# Nanobody mutations at the FDXACB1 interface

The target is human ferredoxin-fold anticodon-binding domain-containing protein 1 (FDXACB1).

Target sequence: LYPPCYVHDVSFWIDQKKGFDELEFHTVARAVSQDTIISIQFLSRFQHPKTQQVSLCYRLTYQTCDKALTQQQVASMQSQFRKEIQQHLYVIPR

Starting nanobody, numbered sequentially along the chain: QVQLQESGGGLVQPGGSLRLSCAASGFTFSSYAMLWVRQAPEKGLEWVSTINKGGSTTYYADSVKGRFTVSRDNAKNTLYLQMNSLKPEDAAQYYCARDIYTYTYTGSVRTYTWSLQYRGQGTQVTVSS

Backbone model:
Amino acid sequence: LYPPCYVHDVSFWIDQKKGFDELEFHTVARAVSQDTIISIQFLSRFQHPKTQQVSLCYRLTYQTCDKALTQQQVASMQSQFRKEIQQHLYVIPR
Amino acid sequence: QVQLQESGGGLVQPGGSLRLSCAASGFTFSSYAMLWVRQAPEKGLEWVSTINKGGSTTYYADSVKGRFTVSRDNAKNTLYLQMNSLKPEDAAQYYCARDIYTYTYTGSVRTYTWSLQYRGQGTQVTVSS
């Protein structure tokens, strides 16, 4: 039997001058989720044809065997994660 | 090659304190986030704490928040864990690790999973009751 699995996507515009620190992105995801994110999928890169802004989209899968996760806990983790990446990675949520 | 060596473990009474150290070599320490994980008998690896590469941002498992403090000295290539108010539940082998992941492709999609392949031999913390 698998514990419940929760999937949330995150999309954001990156600051091309500062660059996107993908290692830090994964570090923040692991930490904010209390190590409950078991995988991260890079889904897409989009470059806006008019502004040349670049956005990235990732899919986060939350699951753990050690403790029961609720949808509310995961939603809170996802909300905190969006705040943390905005602060530390200089991204703008989409 | 990456080398990590933990030290500072020992026997302590409940309520006591210990400070763990992790000496790092073989990589640019200041370029990586670092973790503490622990493993108790009959349990899997449990994440304890993470510190970003510059040391300005720290995260803690709920079970240790308020009692443990992670820090690093990038000039000395050393990671620390100050453990206060120790409980019997904290008894475990403690490891430091470099935060890394591996990835695979499924079609055009990259999937990343965490890997703890770069960790030291660990240091034992025992809390006697």

All structures and changes in binding described here are computed predictions, not measurements.

## CDR3 and CDR2 against the target's strand and helices

The first step, Y112->V, is predicted to hurt binding. In CDR3, Y112 hydrogen-bonds to target E22 and rests against E22, H26 and I40. Valine keeps the H26 contact and the backbone hydrogen bond with I40 but loses the rest, and the binder's framework loses its backbone bonds to target Q34. The starting design remains the incumbent, the best design so far.

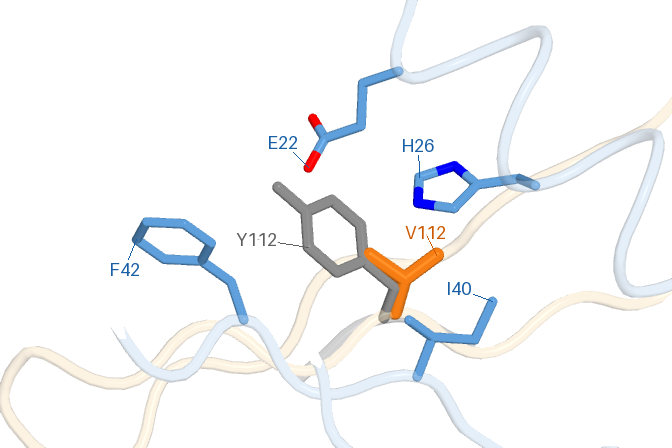
Y112->V near target E22, H26, I40 and F42, with the old side chain gray, the new one orange and target residues blue. Each close-up shows one of several predicted models, with close polar atoms joined by dashes; only those that persist from model to model count as bonds in the text.

Should the binder carry N52->S/Y101->W, its predicted affinity falls sharply. In the incumbent, N52 only grazes target E24, while Y101 lies against helix residues L23 and H26 of the target. The variant has no reliably modelled placement. Tryptophan may be too bulky here, but this step cannot separate the two mutations.

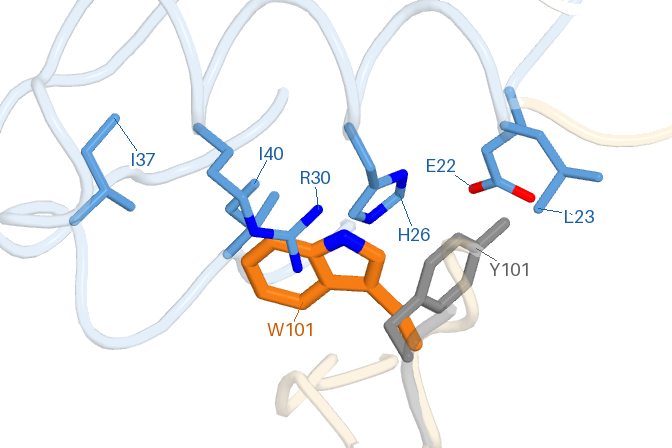
Y101->W with target E22, L23, H26, R30, I37 and I40.

Versus the incumbent, the Y59->E variant is predicted to be a far weaker binder. Y59, in CDR2, covers target A31 and hydrogen-bonds to target E84. The new complex is too uncertain to read, but glutamate plausibly costs the ring's packing while bringing a negative charge toward an acidic residue.

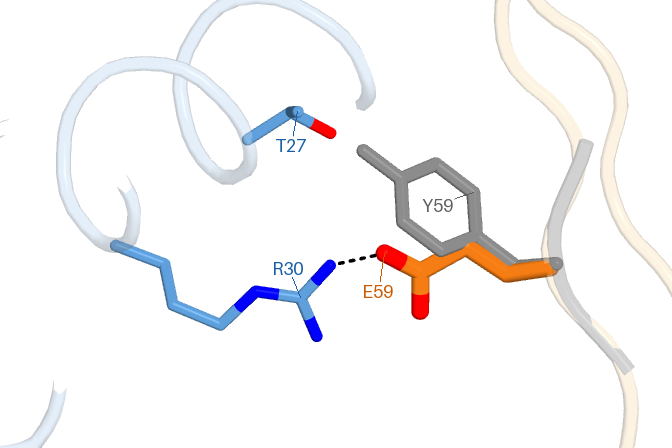
Y59->E with target T27 and R30, the old binder laid onto the new pose.

If the binder is given K53->G/Y101->W, it is expected to bind much worse. Glycine removes the side chain that forms a salt bridge with target D21, and again no trustworthy arrangement emerges. Y101->W is shared with the earlier pair, which makes it suspect, though neither step isolates it.

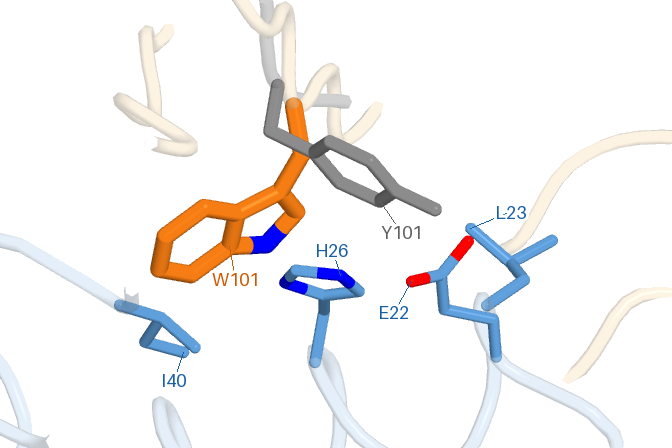
Y101->W with target E22, L23, H26 and I40.

Y112->S leaves predicted binding about unchanged. Serine gives up the ring's contacts with target E22 and I40, but keeps the backbone bond to I40 and hydrogen-bonds to H26. Binder Y101 picks up a bond to target E22, which may help compensate. The incumbent stays.

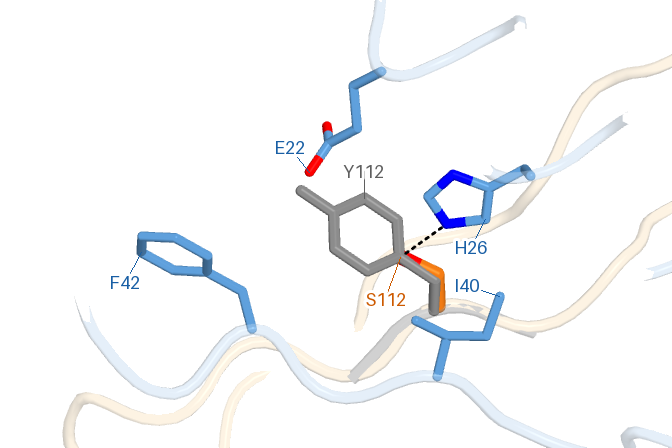
Y112->S with target E22, H26, I40 and F42.

Y112->A seems, in the model, to help binding, and this variant becomes the incumbent. Alanine retains only the backbone bond with target I40. Meanwhile, binder Y101 bonds to the backbone of target H26, and binder Y103 settles against that histidine.

A small side chain may let the neighboring loop residues fit more closely. Size cannot be the whole explanation, since valine and serine are also smaller than tyrosine. Perhaps valine's branching and serine's polarity suit this spot less well than a plain methyl group.

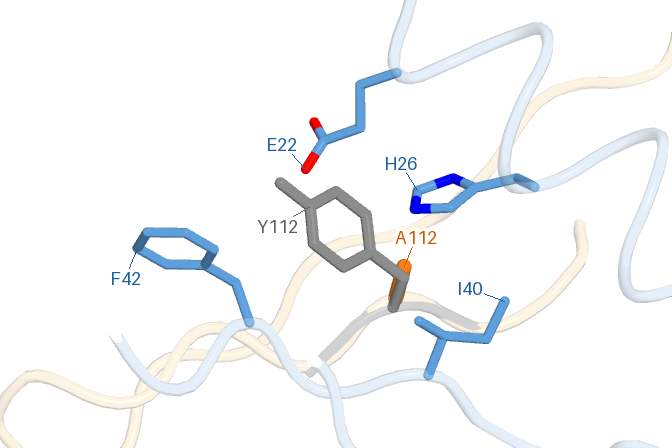
Y112->A with target E22, H26, I40 and F42.

## Around target T27, R30 and D35

With A33->S in CDR1, computed affinity holds roughly steady. Serine preserves alanine's contact with target T27 and adds hydrogen bonds to E24 and T27. Elsewhere, binder Y59 loses its bond to target E84, and binder D99 its salt bridge with target R30. The gains and losses may cancel, and the mutation is not kept.

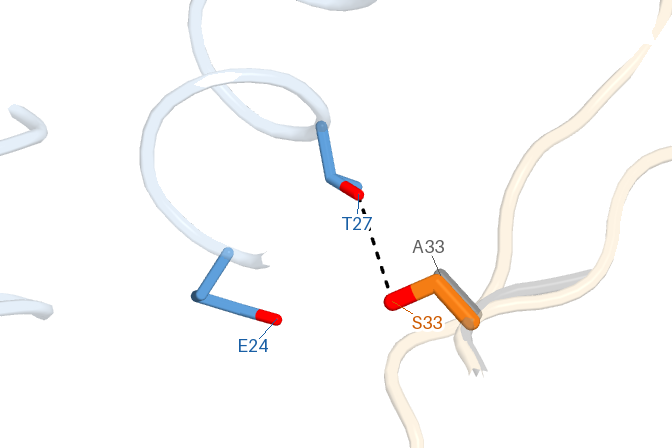
A33->S with target E24 and T27.

Compared with the incumbent, the L116->K variant is predicted to bind about equally well. Neither leucine nor lysine makes a lasting target contact from this CDR3 position. The binder gains contacts with target E24 and A31 but loses framework contacts with target Q34 and D35. Lysine is not carried forward.

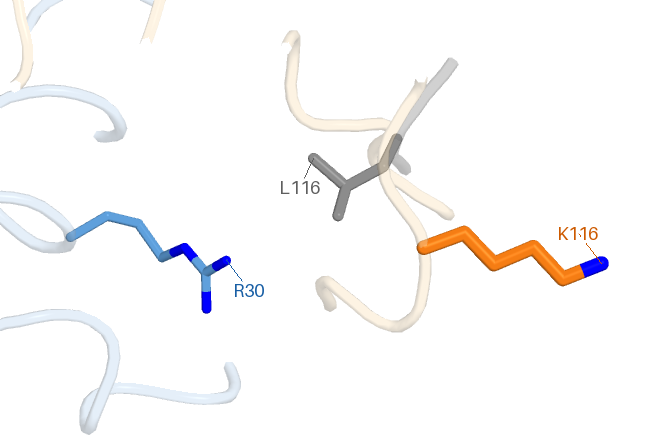
L116->K with target R30.

Given L116->Y, the binder is expected to bind far better, making this the new incumbent. Where leucine has no steady partner, tyrosine hydrogen-bonds to target R30 and D35. Its rigid ring holds out a hydroxyl that can both donate and accept, which probably suits this basic and acidic pair better than lysine's flexible, donor-only tip. Binder Y101 also gains a bond to R30, and binder W114 extends its packing to target I38 and S39.

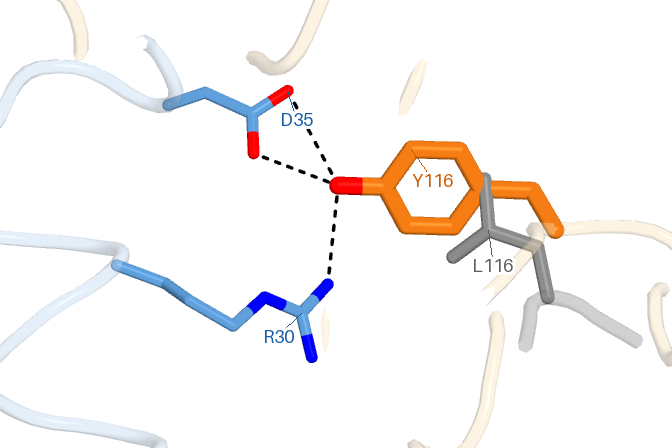
L116->Y with target R30 and D35.

## CDR1 and CDR2 along the target's helices

L35->W/N52->Y makes little difference to predicted binding. Binder L35 and N52 only brush target R30 and E24, respectively. Tryptophan now leans on target T27 and R30, while tyrosine lies against E24 and T27 and bonds to D21 and the E24 backbone. Binder A33 loses its contact with T27. The contacts do not explain why this fuller interface brings no gain, and neither mutation is kept.

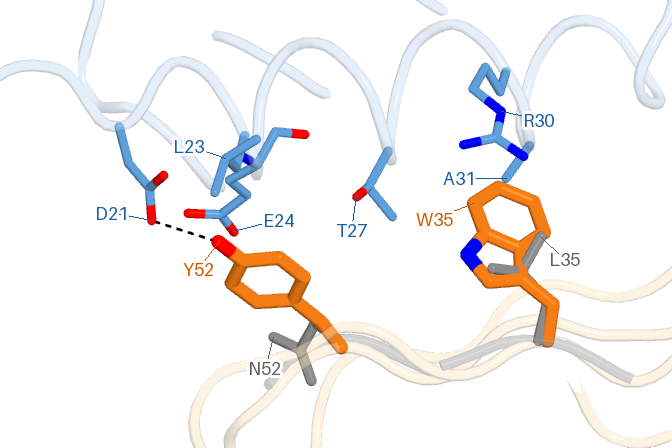
L35->W/N52->Y with target D21, L23, E24, T27, R30 and A31.

N52->K appears to hurt modelled binding, so the incumbent stands. Lysine turns a marginal contact with target E24 into packing and a salt bridge, but binder T57 comes away from target H88. The longer side chain may shift CDR2, or the ion pair may not repay the cost of stripping water from its charges. Pairing opposite charges does not guarantee a gain.

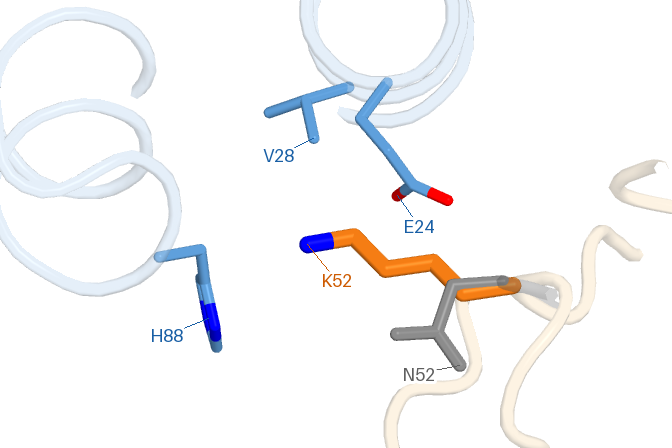
N52->K with target E24, V28 and H88.

Against the incumbent, the L35->Y/T57->I variant is predicted to be the stronger binder, and it takes over. Binder Y35 both rests on target R30 and hydrogen-bonds to it, where leucine hardly reaches. Binder I57 keeps threonine's contact with target H88 using a more hydrophobic side chain. Binder N52 and Y59 also gain packing on target E24 and E84, respectively. Either mutation, or both, could account for the improvement.

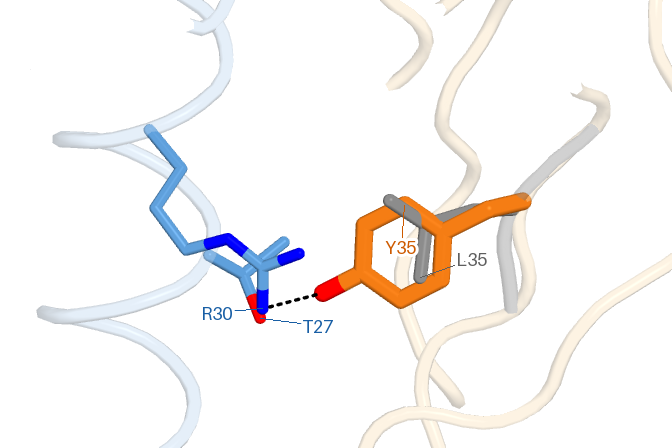
L35->Y with target T27 and R30.

## CDR3 beside target H26 and R30

If the binder receives Y101->T/S108->F, it is expected to bind much as before. Y101 lies across target L23, H26 and R30 and bonds to R30, whereas threonine holds no steady contact. Binder position 108 only skims target F42 with either side chain. New packing by binder W114 on target H26, and by binder Y116 on target D35, may offset the missing ring. The pair is not carried forward.

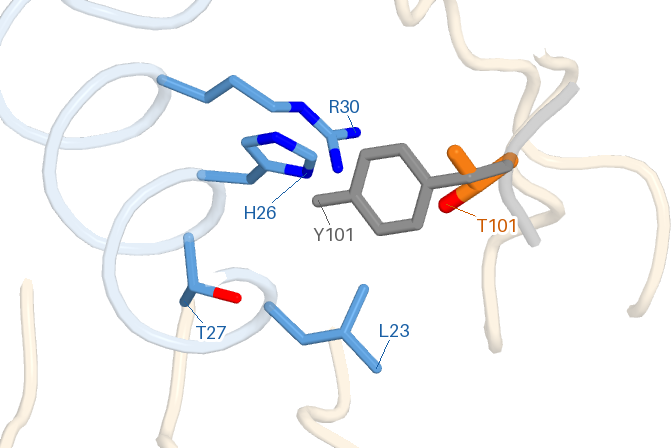
Y101->T with target L23, H26, T27 and R30.

D99->N leaves predicted binding essentially unchanged. In this incumbent, D99 makes only glancing contact with target T27 and R30, so its charge may contribute little. Neutral asparagine hydrogen-bonds to R30, while binder Y101 loses its packing on R30 and binder A33 its packing on T27. The incumbent keeps its aspartate.

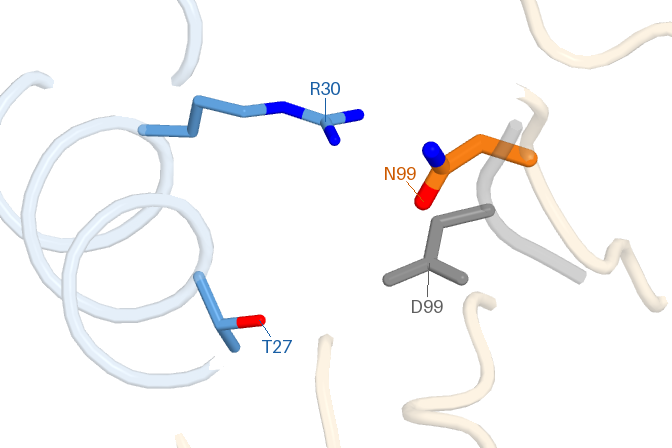
D99->N with target T27 and R30.

## The interface as a whole

The best design of the series carries L35->Y/T57->I/Y112->A/L116->Y. It is predicted to bind far better than the starting nanobody, and its interface is modelled with confidence.

Final sequence: QVQLQESGGGLVQPGGSLRLSCAASGFTFSSYAMYWVRQAPEKGLEWVSTINKGGSITYYADSVKGRFTVSRDNAKNTLYLQMNSLKPEDAAQYYCARDIYTYTYTGSVRTATWSYQYRGQGTQVTVSS

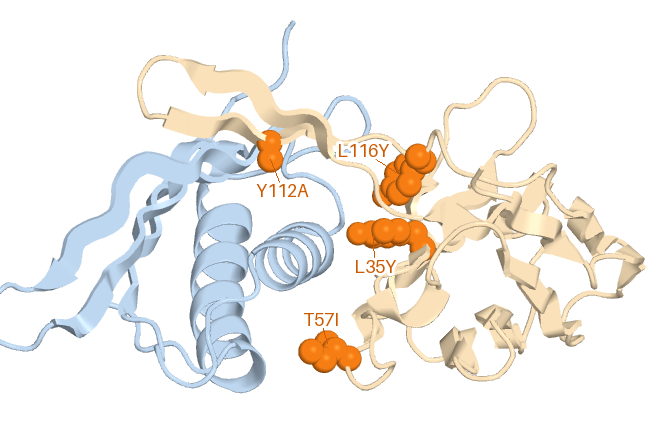
The whole final complex, with the target pale blue, the binder pale orange and the side chains that differ from the start as orange spheres.

The predictions favor a binder that meets target R30 and D35 with aromatic side chains able to hydrogen-bond. Tyrosine at binder position 116 has the clearest support, while tyrosine at 35 is favored in combination with isoleucine at 57. Along the target strand, the preferred design pairs the backbones of its R110 and A112 with target F42 and I40. Alanine is the best side chain tried at 112, and binder W114 supplies broad packing nearby.

Across the rest of the site, the predictions favor keeping binder Y59 against target A31 and E84. The best design also retains the salt bridge from its K53 to target D21, and framework contacts from W47, Y60 and D62 to target Q34, though no step mutates these residues alone.

The predictions argue against giving the binder glutamate at 59, valine at 112, lysine at 52, or either tested pair containing tryptophan at 101. They also give no reason to add contacts for their own sake, since several variants gain hydrogen bonds or packing with no rise in computed affinity.